User: The target is a pyridoxamine 5'-phosphate oxidase family protein from a Chloroflexota bacterium: MCRVCGRLPRHRPSAPPGHHEDSPPKRGFAMIVLTEEMRTAVNNALDDGHPVISTSVGGDGQPSLAFFGSTQVYSDDQLAVWVRNREGGFLQRIASNPHVAFLYRNPDFSQMWQFHGRARVVDDQQARDTIYDNSDKRERDRDPDRQGVAVVIDLDRVIERGQVTMER

The starting design is an 88-residue minibinder: HRRPVSLAALLLQALLMQDQMAKLAKEGVDPMTEDGMREAAERVKEEYGNSPAGDEAARQLLRELGVDDPDAALREFRENFDFEFFLN

Structure prediction before any mutation:
Amino acid sequence: MCRVCGRLPRHRPSAPPGHHEDSPPKRGFAMIVLTEEMRTAVNNALDDGHPVISTSVGGDGQPSLAFFGSTQVYSDDQLAVWVRNREGGFLQRIASNPHVAFLYRNPDFSQMWQFHGRARVVDDQQARDTIYDNSDKRERDRDPDRQGVAVVIDLDRVIERGQVTMER
Amino acid sequence: HRRPVSLAALLLQALLMQDQMAKLAKEGVDPMTEDGMREAAERVKEEYGNSPAGDEAARQLLRELGVDDPDAALREFRENFDFEFFLN
């Protein structure tokens, strides 16, 4: 029988961290909420000539890079990509180590963002359809039979021009 | 290589590739094809392989990435540039 009856404290005391000095909290950054600027830039990245750069690291510890033209904003705190090469190293690497980084840069607007998170394959048909349909036409034309894999990236941190600005 | 290439050096490669890919796109070349990526890589090697101006531009990108030691990353980039990292 479960006894957590919802009487957990609604608010804890606001005592300073520890009553000592401040081995200060390390989480002073805003929650992750991708902005309209980020959404517009990422969703048009391939058409604008600035395809998003993905990075991933497998079991051997070696980072690998690829340009993913289908990279898109999936929610306020998620990216997604349609991975056309089912046998490629990206899917093998994220199965071993899900931590990835996605980089967008457009110097024409002084934009430089790193999106750090954890990648996971999604098999839900609605998610697959959404991610495929929102991919650039050139990416869809290279996979007209939808044989690729939908991957969602649950974001943990956003870095803007070298500075962490959002963190989970 | 005997040691993994650092993420900083790989990201420098990708950003320099992207700059050339953006130029190619403006010239009407699809940079997401193998031929387009190969041309971009040749331009990166030519521009950043051995010039003070290219070195400073690369160092600036590394500073924008937040890299602690841009000179080490730049040396590592020169030693390990491999455009095949971008083919998928």

Where do they meet?

Model: The complexes are computer models, so structures and binding outcomes alike are predictions, not measurements. The binder's first helix lies across a hydrophobic patch that includes target I53, P63, L65 and F67, with binder loop residues M32 and F86 alongside. Binder D19 and E64 form salt bridges with target R105, and binder D30 with target R142.

User: What do Q18Y, M32Y and N88L do?

Model: They are predicted to weaken binding. Binder Y18 loses glutamine's hydrogen bond to the target's P51 backbone, though Y32 gains one to target L46. The binder shifts, taking its M17 and M21 off target F67 and breaking its D30 salt bridge, which may outweigh the gains.

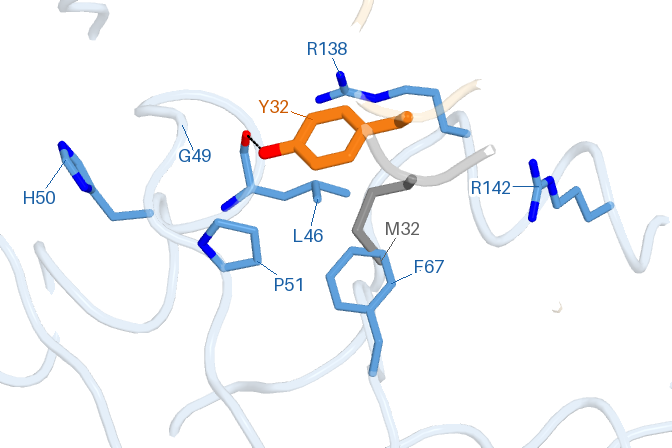
M32Y near target L46, P51 and F67, with the old side chain gray, the new one orange and target residues blue. Dashes in these pictures mark polar contacts in a single prediction; the text counts only contacts that most of the models share.

User: And M21A, L61G, E64A and G66V?

Model: The calculation strongly disfavors them. No reliable placement emerges, so the new contacts are unknown. The alanines remove side chains that met target F67 and R105, and glycine may destabilize the binder's third helix.

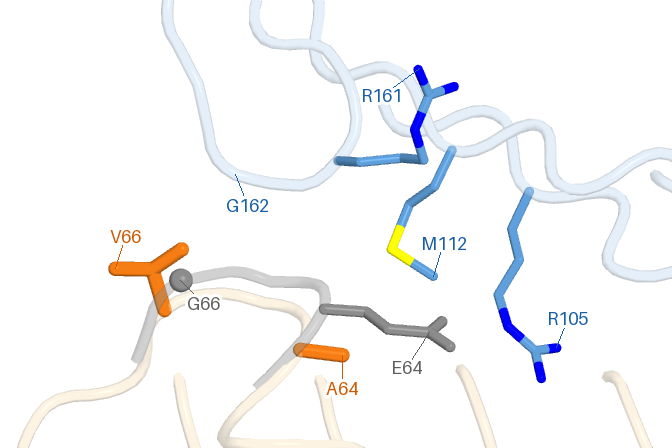
E64A and G66V with target R105, M112 and R161.

User: How about L15Y, M17L, D19W and M21I?

Model: The modelled interaction gets weaker. In the binder's first helix, positions 15, 17 and 21 still rest against the target, but W19 finds no lasting partner. Losing aspartate's salt bridge to target R105 is a plausible cost.

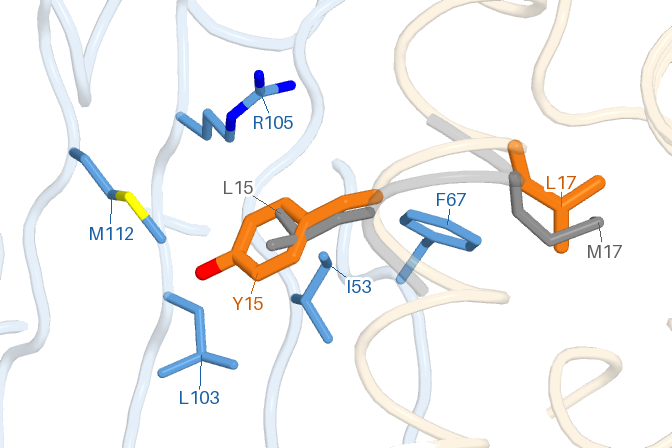
L15Y and M17L beside target I53, F67 and R105.

User: What happens with P4T, V5N and F85S?

Model: Predicted binding is about the same, so the starting design stays. In the binder's opening loop, T4 loosens proline's contact with target Q62, but N5 keeps the hydrogen bond to it. That bond uses the binder's backbone, which may explain the tolerance.

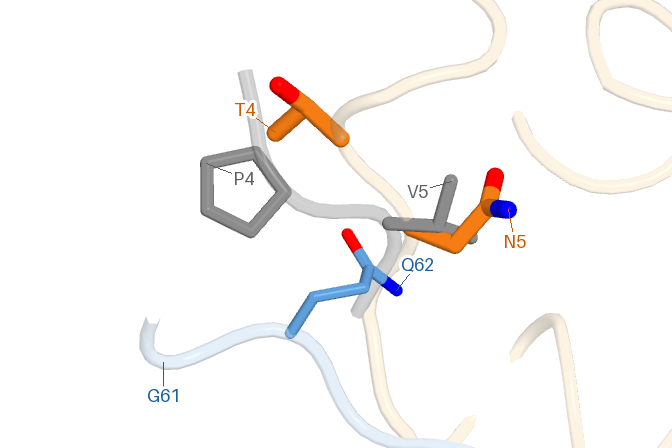
V5N and P4T next to target G61 and Q62.

User: What about L15A with Q18Y?

Model: This pair is expected to hurt badly. Binder Y18 hydrogen bonds to the target backbone at H50, P51 and R105, but A15 gives up leucine's packing against target L103 and R105, and binder E64 loses its salt bridge. The new bonds apparently cannot compensate, or tyrosine itself fits poorly.

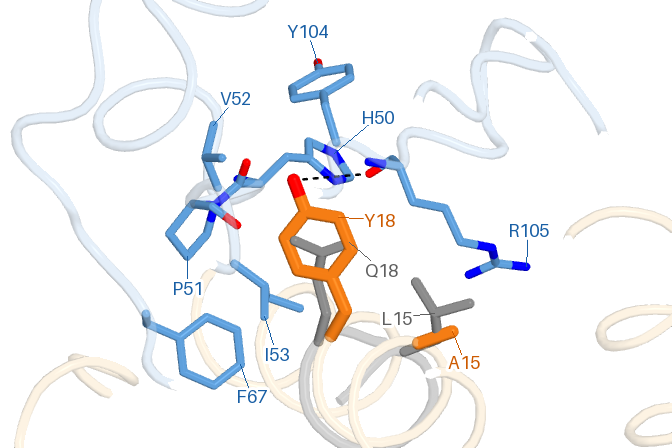
Q18Y and L15A among target H50, P51, I53 and R105.

User: And R3P, A25S, L65V and N88E?

Model: This variant is favored by the calculation and becomes the best design so far. The binder's terminal N88 only grazed the target, whereas E88 forms a salt bridge with target R93. That charge pairing is the likeliest contributor, since the other mutations change contacts little, but it is not isolated.

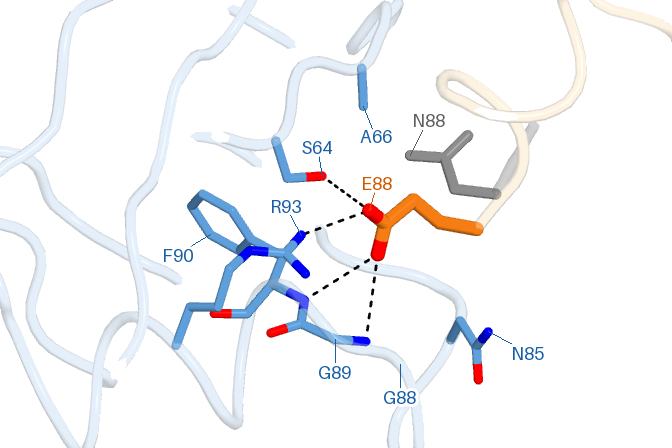
N88E near target A66, F90 and R93.

User: Building on that, what do Q18S, S51I and L87V do?

Model: They leave the modelled interaction essentially unchanged and are not kept. Binder S18 loses glutamine's contact with target H50 and its hydrogen bond to target P51, suggesting these are dispensable. Binder positions 51 and 87 stay off the interface.

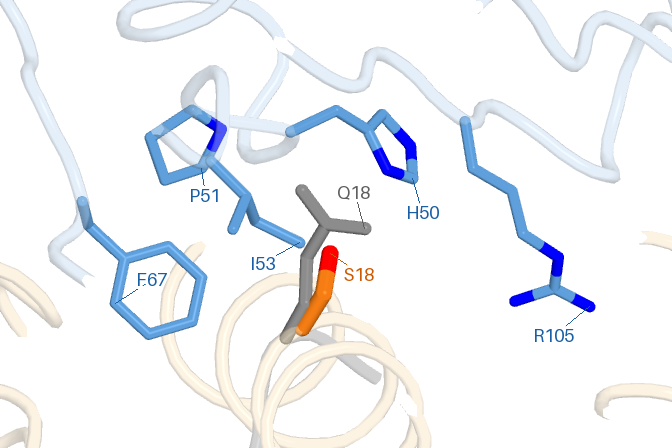
Q18S with target H50, P51 and F67.

User: How do V5Y, M21F and M32E fare?

Model: They are expected to hurt. Binder E32 gains salt bridges with target R84 and R142, but gives up methionine's packing against target P51 and F67 and sits near the target's E139. Repulsion and a charge in greasy surroundings may cancel the benefit.

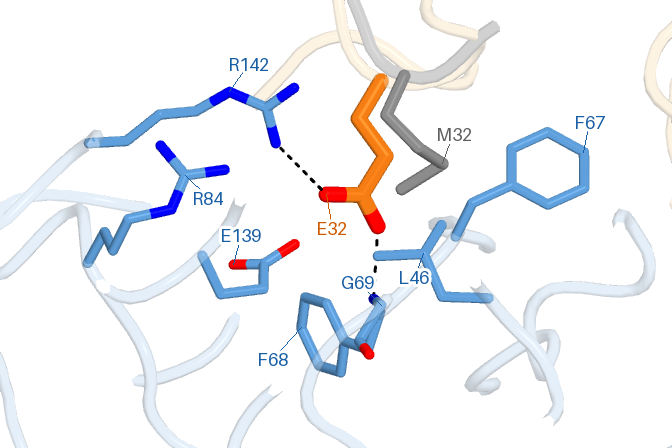
M32E among target L46, R84, E139 and R142.

User: What about M32V and F85Q?

Model: The modelled interaction gets stronger, and both are carried forward. Binder V32 leaves target F67 but keeps L46 and P51, while binder Q85 only skims the surface. Binder P31 now meets target L46, and binder A22 forms a backbone hydrogen bond with target G49. The smaller valine may let this region settle closer.

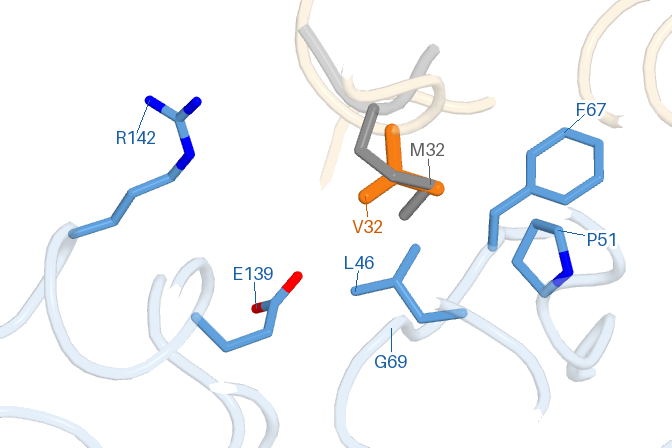
M32V beside target L46, P51 and F67.

User: And L11I, A14L, K26R and E88S?

Model: Predicted binding weakens sharply. Binder E88 lay against target A66 and F68, hydrogen bonded to the F90 backbone and paired with R93; the short, neutral serine does none of this. Binder L14 reaches target L65 as I11 withdraws, and the recent binder A22 and P31 contacts vanish, so several losses may contribute.

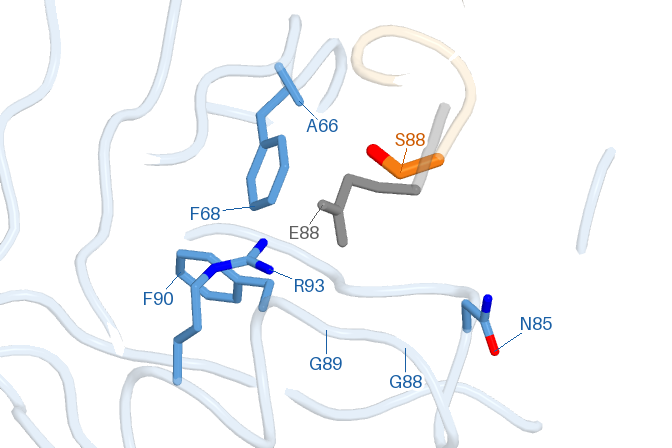
E88S with target A66, F68, F90 and R93.

User: What do Q13M, T33S and P70Q do?

Model: They are predicted to strengthen binding, giving a new best design so far. The contacts do not explain why: binder positions 13 and 70 have no lasting target partner, and S33, like threonine, only brushes target R142.

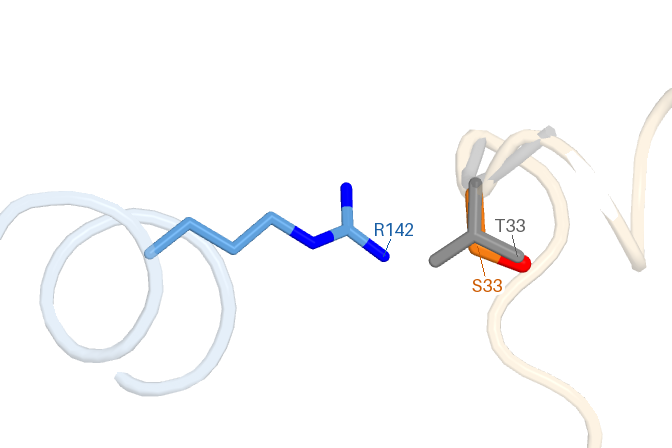
T33S near target R142.

User: How about D19W, S33E, F86I and E88I?

Model: The modelled interaction gets much weaker. Binder E33 gains a salt bridge to target R142, and I86 gains backbone hydrogen bonds with target S64 and L65. However, the binder shifts, and its positions 19 and 88 lose their bridges to target R105 and R93. Hydrophobic side chains seem poor substitutes for those acids.

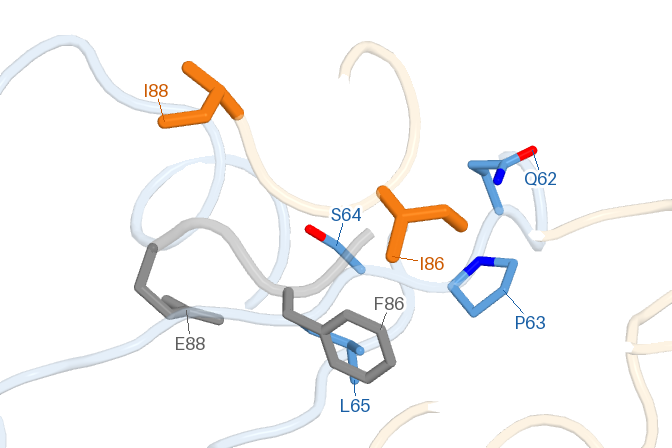
E88I and F86I near target P63, S64 and L65, with the old binder laid onto the new pose.

User: And D19E, D30K, V32I and E88P?

Model: These are heavily disfavored by the calculation. Binder I32 retains valine's packing, but positions 19, 30 and 88 lose their salt bridges to target R105, R142 and R93. Even E19, still acidic, disengages, suggesting that length matters there as well as charge.

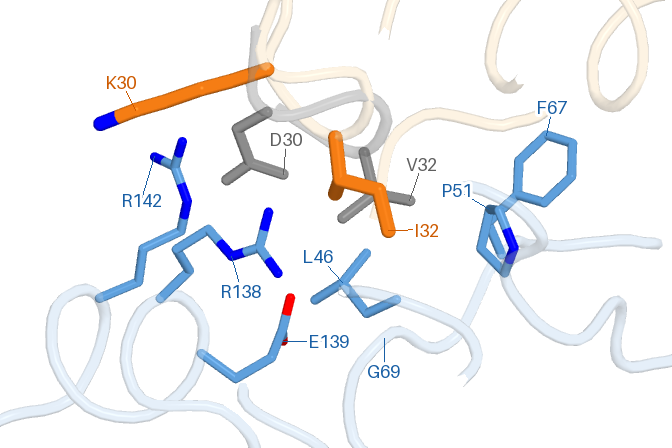
V32I and D30K with target L46, P51, R138 and R142.

User: What happens with V32M, E46A and Y48K?

Model: Binding is predicted to weaken. Binder M32 regains target F67, but binder P31 leaves target L46 and E88 loses some of its contacts. The other mutations, in the second helix, lie off the interface, so methionine's bulk is a reasonable suspect.

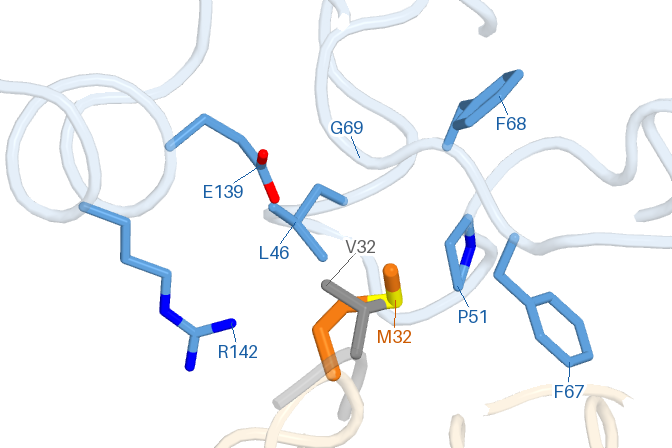
V32M among target L46, P51, F67 and F68.

User: What about S25A, V32M, Q70P and E88N?

Model: This combination is expected to hurt greatly. Binder M32 again reaches target F67 while P31 disengages, and binder N88 holds none of glutamate's contacts, including the bridge to target R93. That loss may explain the steeper decline, although S25A and Q70P could contribute.

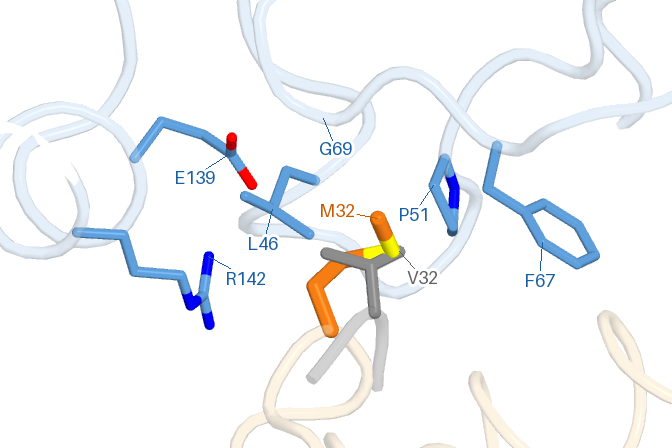
V32M beside target L46, P51 and F67.

User: And L11F, P31A and V65S?

Model: The calculation disfavors them by a wide margin. Binder F11 gains contact with target L103, but A31 loses target L46, and polar S65 scarcely reaches target M112, where valine rested. The binder's A22 hydrogen bond and E64 salt bridge also go, so the lost packing may have supported other contacts.

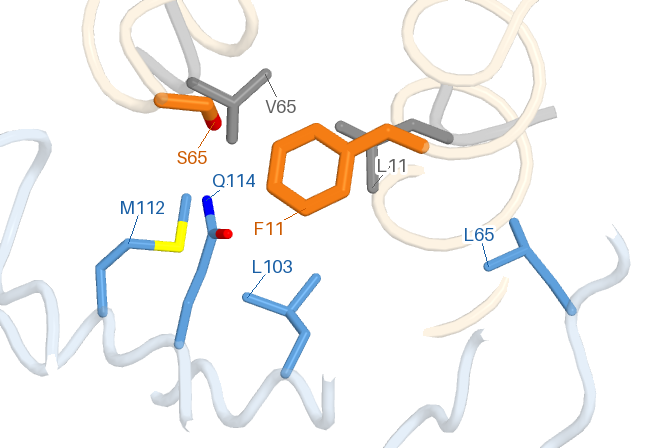
L11F and V65S with target L65, L103, M112 and Q114.

User: Which design is best overall?

Model: The one carrying R3P, Q13M, A25S, M32V, T33S, L65V, P70Q, F85Q and N88E, predicted to bind far better than the start: HRPPVSLAALLLMALLMQDQMAKLSKEGVDPVSEDGMREAAERVKEEYGNSPAGDEAARQLLREVGVDDQDAALREFRENFDFEQFLE

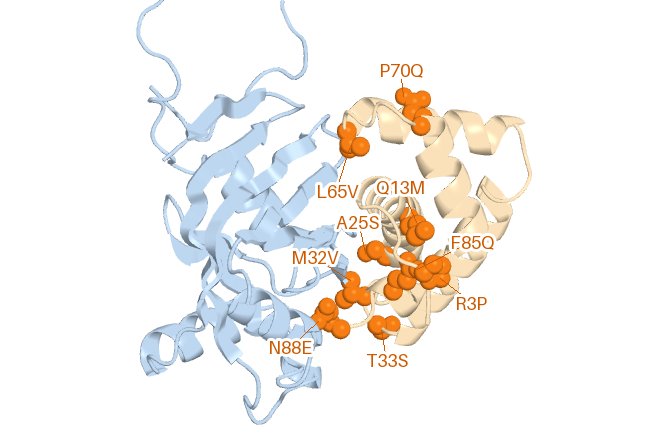
The final complex, with the target pale blue, the binder pale orange and side chains that differ from the start as orange spheres.

User: What does this target want from a binder?

Model: The predictions favor a hydrophobic face bordered by acids, though mutations came in groups, so individual roles are inferred. Binder L7, L10, A14, M17, M21, M37 and F86 cover the patch around target I53, P63, L65 and F67. Compact nonpolar residues suit its edges: binder P31 and V32 against target L46, and binder V65 against target M112. Binder positions 5 and 22 add backbone hydrogen bonds.

The favored acids face target arginines: binder D19 and E64 at R105, D30 at R142, and E88 at R93. Every variant that replaced E88 is strongly disfavored. The predictions argue against removing these acids, trimming binder L15 to alanine, or putting a bulky or charged residue at binder position 32, even when new contacts appear in exchange.